Nanobody mutations against a bacterial putative SnoaL-like aldol condensation-catalyzing enzyme

Target sequence: MSTVSTGSTASDARLEANKRTVLAFYQAAINEKDHHAAAKLLGDTYIQHNPRIADGLEGFREFVETLRVDFPDLRCEVRRIFAEGDHVIAHVHGVRVPGGPVTAIVDIFRLEGGRIAEHWDVMQQVPDEARNRNGMF

Starting nanobody, numbered sequentially along the chain: EVQLVESGGGLVQAGGSLRLFCAASGFIAGDYQIAWLRQAPGKRREWVALILPSGKTYYADSVKDRFTISRDNAKNTVSLQMNSLKPEDTAIYFCARLDDYWFDLWGQGTQVTVSS

Structure prediction before any mutation:
Amino acid sequence: MSTVSTGSTASDARLEANKRTVLAFYQAAINEKDHHAAAKLLGDTYIQHNPRIADGLEGFREFVETLRVDFPDLRCEVRRIFAEGDHVIAHVHGVRVPGGPVTAIVDIFRLEGGRIAEHWDVMQQVPDEARNRNGMF
Amino acid sequence: EVQLVESGGGLVQAGGSLRLFCAASGFIAGDYQIAWLRQAPGKRREWVALILPSGKTYYADSVKDRFTISRDNAKNTVSLQMNSLKPEDTAIYFCARLDDYWFDLWGQGTQVTVSS
Repeated sequence: MSTVSTGSTASDARLEANKRTVLAFYQAAINEKDHHAAAKLLGDTYIQHNPRIADGLEGFREFVETLRVDFPDLRCEVRRIFAEGDHVIAHVHGVRVPGGPVTAIVDIFRLEGGRIAEHWDVMQQVPDEARNRNGMF
Repeated sequence: EVQLVESGGGLVQAGGSLRLFCAASGFIAGDYQIAWLRQAPGKRREWVALILPSGKTYYADSVKDRFTISRDNAKNTVSLQMNSLKPEDTAIYFCARLDDYWFDLWGQGTQVTVSS
């Protein structure tokens, strides 16, 4: 019986490389807001599913410029990151303004040839009140 | 018809006080996060204070304990009380509304000038 866990060294290496690419993307696009550097991590096409962000590479450039203008001190920290197949999922702690409210983000990326080709997300600001004491991270 | 209009700016001596007002029309200010931001000459726009629908407030470190953001639901206004003003507080002050992602409505700004 073949193992579908596929702990093969080549498959594991690709998954780890995809995670590293996504981590570099957060640093370049979000924390440094350098769309030139971040675009090197994107494929020839980039499919955007966030309805607030325009599609494609031009939409990506506009998004990063909007962050630079509106949230220049936005910082994100990846709390958990998973890779399976061609997809990477990240659980992200975001603060748009220093000392301000925290946003919990889940991003999903599809990579193709080691480059980011597609993006989805959901976001929720951490509420003031909670029914438990565990936090959202 | 949906808009924010700032008022209350002016010239004040260092150590003095000013109160800025942000009047909301076309929506209920208490349903949104409303921020004050400022932009000094030659500098990036920076956030100053934020008030949530719940009434919880947040402040930039540079203005903490000197500035107070508050909301008057009856007048549909958000205000910024600025005490112990310093020359480095000189800037155009904007109020802005946040949606889930970023600022989607801006006022035109009001000038605050703090002389030494």

All structures and binding effects described here are computed predictions, not experimental measurements.

1. The mutation is Leu50Ile in CDR2, where the leucine rests against target Pro101. Predicted binding is essentially unchanged, and the starting design remains the parent, the design from which the next mutant is made. Ile50 keeps the proline contact, suggesting that either aliphatic shape fits.

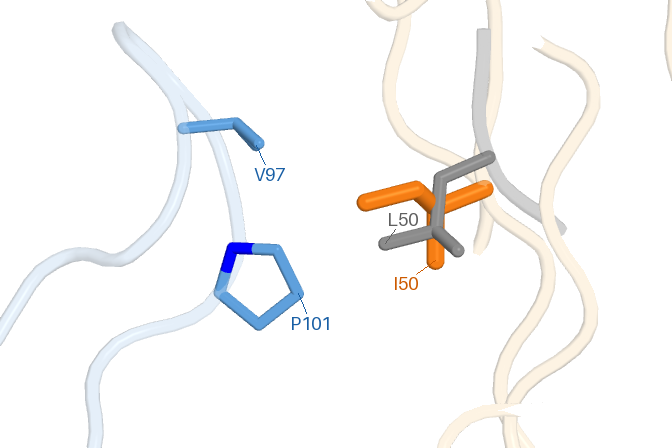
Leu50Ile, with the old side chain in gray, the new one in orange, and target Val97 and Pro101 in blue. Each close-up shows one of several predicted models, with close polar atoms joined by dashes; the text counts only contacts that most of the models share.

2. This mutant combines Tyr58Met in CDR2 with Asp99Glu in CDR3. Tyr58 lies against target Gly100 and Pro101, and Asp99 forms a salt bridge with target Arg52. The pair is computed to be unfavorable and is dropped. Both new residues keep those contacts, but binder Asp100 loses its backbone hydrogen bond to target Arg96. CDR3 may shift, though neither mutation can be singled out.

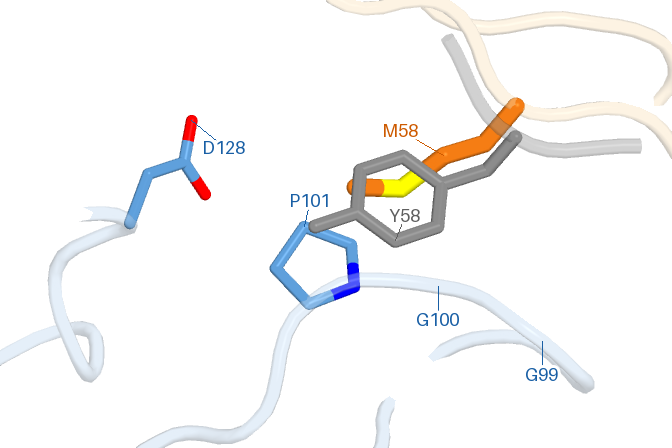
Tyr58Met beside target Gly99, Gly100, Pro101 and Asp128.

3. Asp100Glu lengthens a CDR3 residue whose backbone hydrogen-bonds to target Arg96. The computed effect is neutral, so the parent stays. Glu100 trades that bond for a salt bridge with target Arg52, and the two changes may cancel.

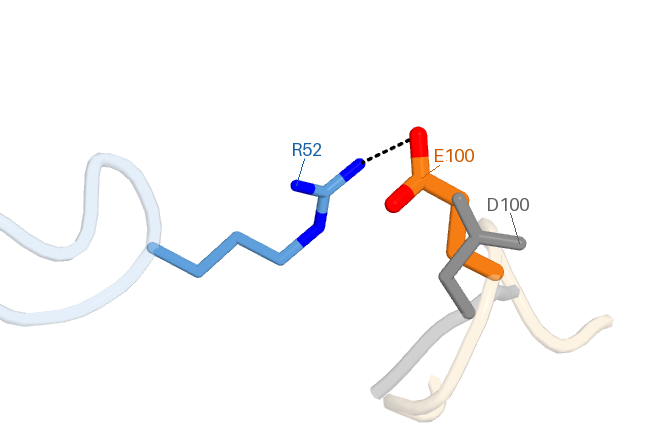
Asp100Glu with target Arg52.

4. Leu98Phe replaces a CDR3 leucine that only grazes target Arg96. The result is a predicted gain, and the mutant becomes the parent. Phe98 packs against target Phe71 and Arg96, while binder Tyr101 picks up target Ile53 and Phe63. The larger, flat ring probably fills space that leucine leaves open, outweighing the loss of binder Asp100's backbone hydrogen bond.

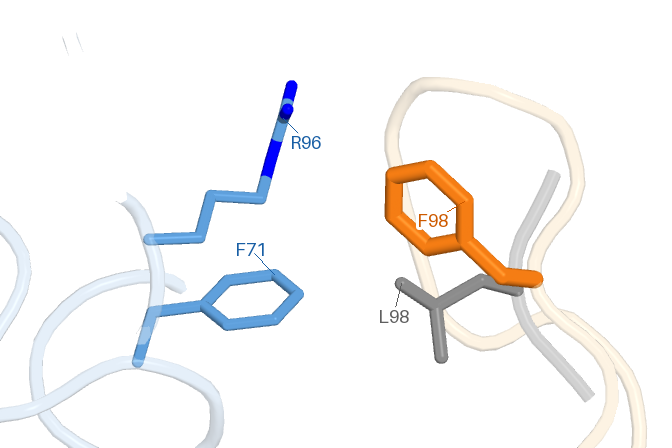
Leu98Phe with target Phe71 and Arg96.

5. Leu52His and Tyr58Leu both alter CDR2. Leu52 brushes target Pro101, Gln125 and Asp128, and Tyr58 covers target Gly100 and Pro101. A large predicted loss follows, and neither mutation is kept. The mutant cannot be placed reliably on the target, so there are no contacts to explain the loss or apportion it.

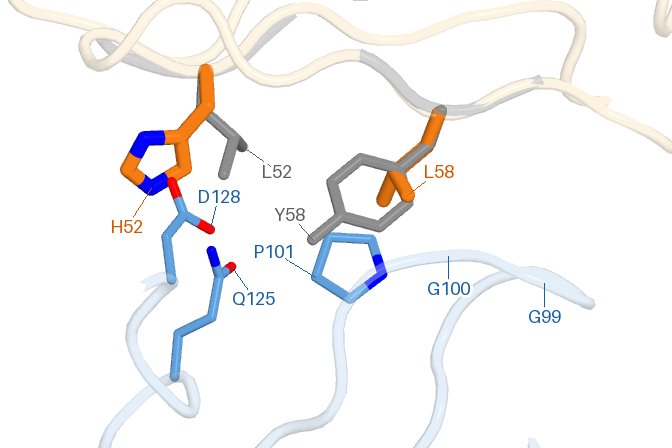
Leu52His and Tyr58Leu laid onto the parent's pose, near target Gly100, Pro101, Gln125 and Asp128.

6. Leu52Tyr puts an aromatic ring where the leucine skims target Pro101, Gln125 and Asp128. It is predicted to weaken binding greatly and is discarded. Tyr52 packs against all three and hydrogen-bonds to Gln125, while binder Trp102 loses its bond to the backbone of target Arg52. The local contacts do not explain the loss, although the rigid ring may disturb how the nanobody sits.

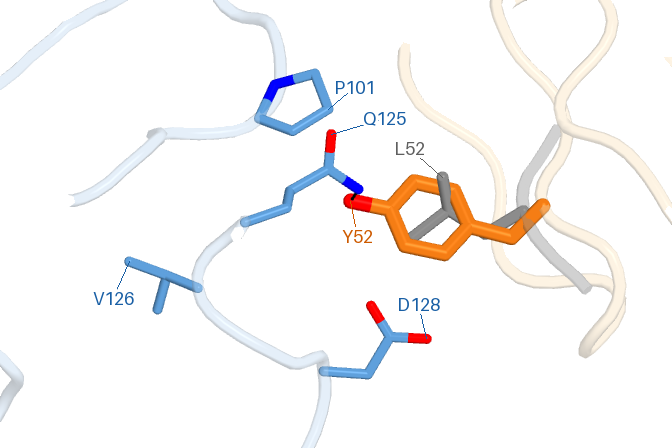
Leu52Tyr among target Pro101, Gln125, Val126 and Asp128.

7. Gln33Lys in CDR1 comes with Asp99Glu. Gln33 hydrogen-bonds to target Gln125, and Asp99 holds target Arg52 through a salt bridge and a backbone hydrogen bond. The combination is computed to be unfavorable, leaving the parent in place. Lys33 keeps its bond, but Glu99 hardly reaches the arginine, and binder Ser54 loses its bond to target Asp128. The longer acid may fit poorly, though the lysine could also contribute.

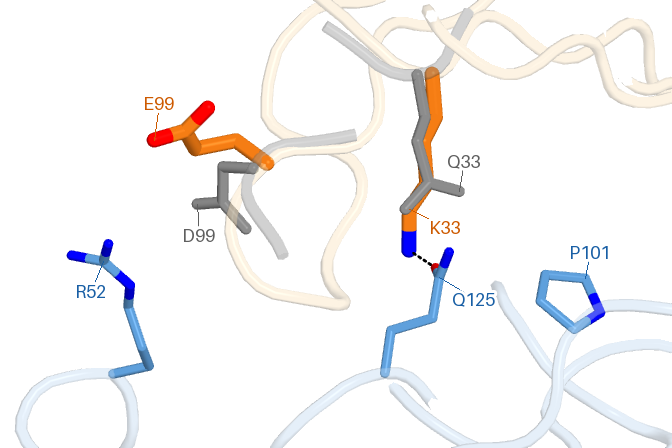
Gln33Lys and Asp99Glu with target Arg52, Pro101 and Gln125.

8. Leu50Arg introduces a charge where leucine meets target Pro101. The predicted loss is large, and Leu50 stays. No dependable binding pose emerges. Since isoleucine is tolerated, a long, charged side chain probably suits this nonpolar stretch of target loop poorly.

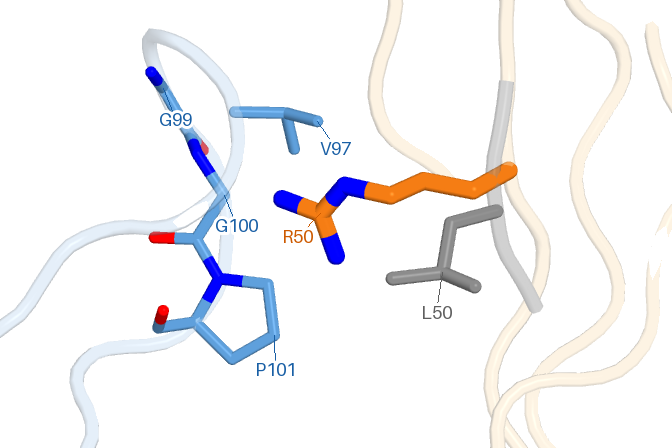
Leu50Arg near target Val97, Gly99, Gly100 and Pro101.

9. Phe103Val shrinks a CDR3 residue that leans on target Phe71. The mutation is computed to be strongly unfavorable and is not kept. Val103 still touches Phe71, but binder Asp99 loses its backbone bond to target Arg52, and binder Tyr101 leaves target Ile53 and Phe63. A ring at position 103 may brace the rest of CDR3.

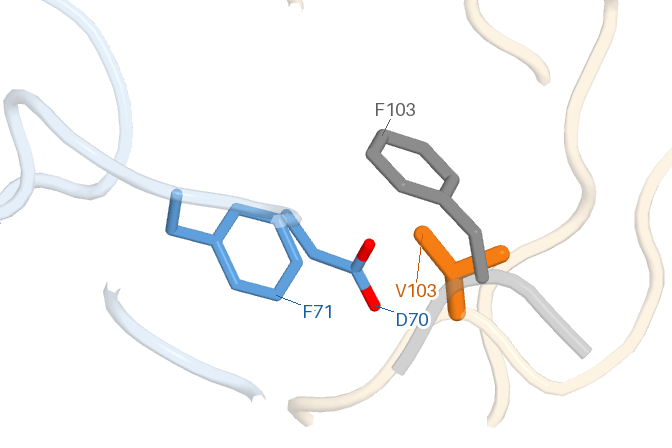
Phe103Val with target Asp70 and Phe71.

10. Leu52Arg changes the CDR2 leucine that sits loosely by target Pro101, Gln125 and Asp128. It is predicted to strengthen binding and is carried forward. Binder Arg52 forms a salt bridge with target Asp128 and hydrogen-bonds to target Gln125 and the Val126 backbone, although binder Leu50 loses its proline contact. Unlike tyrosine, arginine is flexible and positively charged, which likely suits this polar, acidic patch.

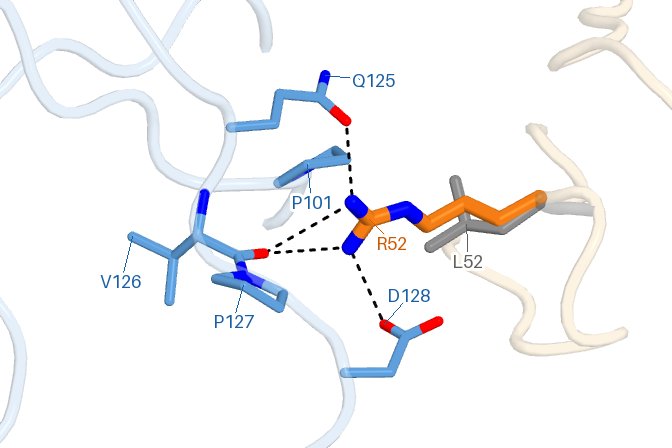
Leu52Arg with target Pro101, Gln125, Val126, Pro127 and Asp128.

11. Ser54Arg in CDR2 is paired with Asp99Gln. Ser54 hydrogen-bonds to target Asp128, and Asp99 pairs with target Arg52. The outcome is a predicted loss, so the parent stands. Arg54 gives up the bond and merely brushes target Glu129, while Gln99 scarcely touches target Arg52, whose salt bridge passes to binder Asp100. Either lost interaction could account for the decline.

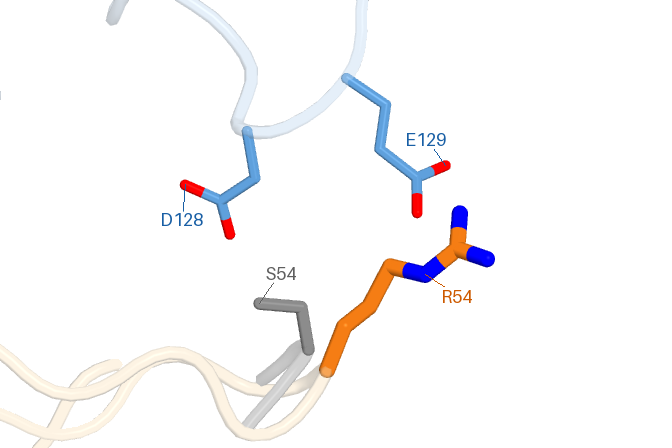
Ser54Arg near target Asp128 and Glu129.

12. Trp102His and Phe103Asn make two CDR3 residues smaller and more polar. Trp102 contacts target Phe63, Thr66, Leu67 and Phe71 and bonds to the target Arg52 backbone; Phe103 lies on target Asp70 and Phe71. The pair is predicted to weaken binding and is dropped. Both new residues now touch target Arg52, with His102 also reaching target Met123. They probably offer too little hydrophobic surface to stay on the target helix, though their effects are not separated.

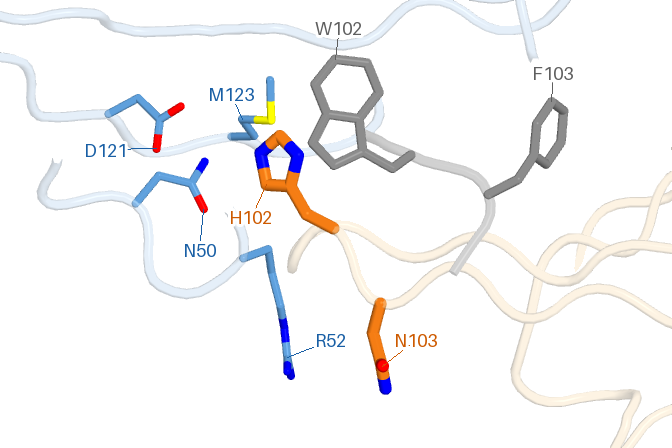
Trp102His and Phe103Asn, with the parent laid onto the new pose, beside target Asn50, Arg52, Asp121 and Met123.

13. This mutant carries Lys56Arg in CDR2 and Phe103Tyr. Lys56 rests on target Asp128, and Phe103 on target Asp70 and Phe71. Together they are computed to be favorable, and both enter the parent. Arg56 adds a salt bridge to Asp128, Tyr103 preserves the ring's contacts, and binder Leu50 and Arg52 settle against target Pro101. The new charge pair is a plausible cause, but neither mutation is tested alone.

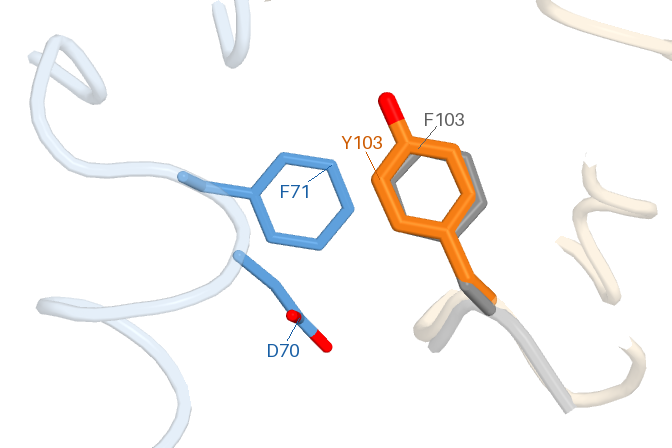
Phe103Tyr with target Asp70 and Phe71.

14. Ile28Thr in CDR1 accompanies Trp102Phe. Ile28 has no lasting target contact, whereas Trp102 spans target Phe63, Thr66, Leu67 and Phe71 and bonds to the target Arg52 backbone. Predicted binding stays about level, and the parent is retained. Phe102 lacks that bond and packs against target Arg52, Ile53, Phe63 and Thr66, so new packing may offset what is lost.

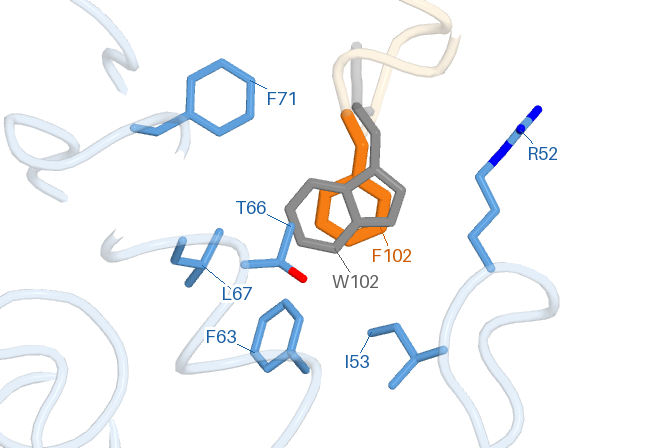
Trp102Phe among target Arg52, Ile53, Phe63, Thr66, Leu67 and Phe71.

15. Trp102Phe now comes alone, replacing the indole that lies along the target helix. No appreciable change is predicted, and Trp102 stays. Phe102 makes the same contacts as in the previous mutant. This suggests that either hydrophobic ring serves, and that Ile28Thr has little effect.

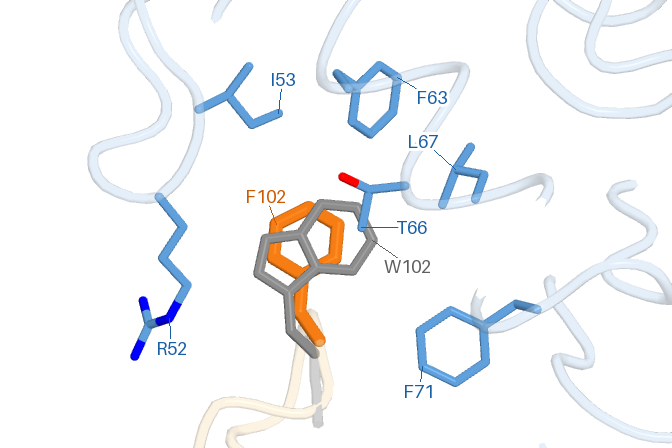
Trp102Phe as a single mutation, with target Arg52, Ile53, Phe63, Thr66, Leu67 and Phe71.

16. Asp100Phe and Tyr103Asn both fall in CDR3. Asp100 lightly touches target Arg96, Met123 and Gln125, and Tyr103 covers target Asp70 and Phe71. The mutant shows a large predicted loss and is discarded. Phe100 meets Gln125 and bonds to Arg96 through its backbone, but Asn103 keeps only Phe71, and binder Trp102 loses target Leu67 and its bond to target Arg52. Removing the ring at 103 is a likely cause, given Phe103Val, though Phe100 may share responsibility.

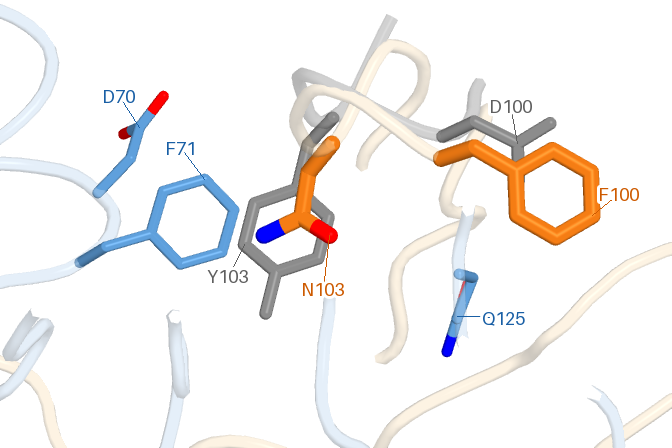
Asp100Phe and Tyr103Asn with target Asp70, Phe71 and Gln125.

17. Asp31Gly in CDR1 and Tyr101Gly in CDR3 remove two side chains. Asp31 makes no consistent contact; Tyr101 touches target Arg52, Ile53, Phe63 and Met123, and its backbone bonds to target Arg96. The computed effect is roughly neutral, and the parent is kept. Gly101 retains only the backbone bond, while binder Asp100 gains a salt bridge with target Arg52 that may compensate for the missing ring.

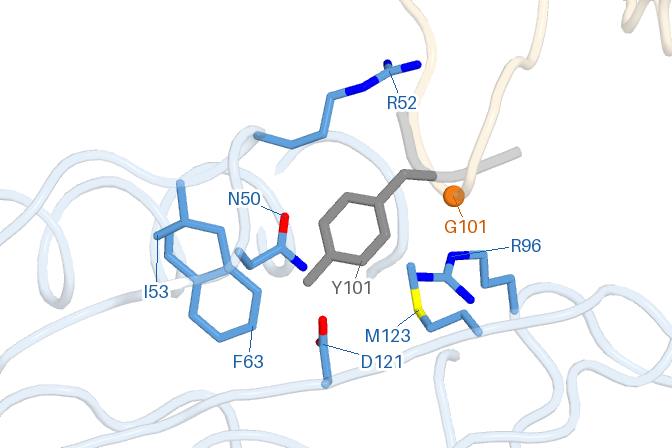
Tyr101Gly with target Arg52, Ile53, Phe63, Arg96 and Met123.

The best design carries Leu52Arg, Lys56Arg, Leu98Phe and Phe103Tyr. It shows a large predicted gain over the starting nanobody, and its interface is modelled with confidence.

Final sequence: EVQLVESGGGLVQAGGSLRLFCAASGFIAGDYQIAWLRQAPGKRREWVALIRPSGRTYYADSVKDRFTISRDNAKNTVSLQMNSLKPEDTAIYFCARFDDYWYDLWGQGTQVTVSS

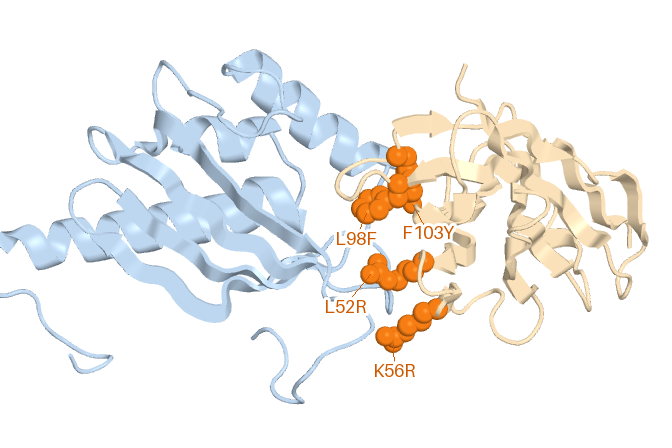
The final complex, with the target in pale blue, the nanobody in pale orange and the mutated side chains as orange spheres.

Against this target, the predictions favor aromatic CDR3 residues around target Phe71 and the neighboring helix: phenylalanine at binder position 98, tryptophan or phenylalanine at 102, and tyrosine or phenylalanine at 103. Around target Gln125 and Asp128, they favor arginines at binder positions 52 and 56, alongside hydrogen bonds from binder Gln33 and Ser54. The target's Pro101 loop appears to suit leucine or isoleucine at binder position 50, with Tyr58 beside it. Binder Asp99 is best left facing target Arg52, since every mutant replacing it is a predicted loss, although each carries a second mutation. The side chain of binder Tyr101 seems more dispensable than its contacts suggest.

The predictions disfavor arginine at binder position 50, tyrosine at 52 and small nonaromatic residues at 103.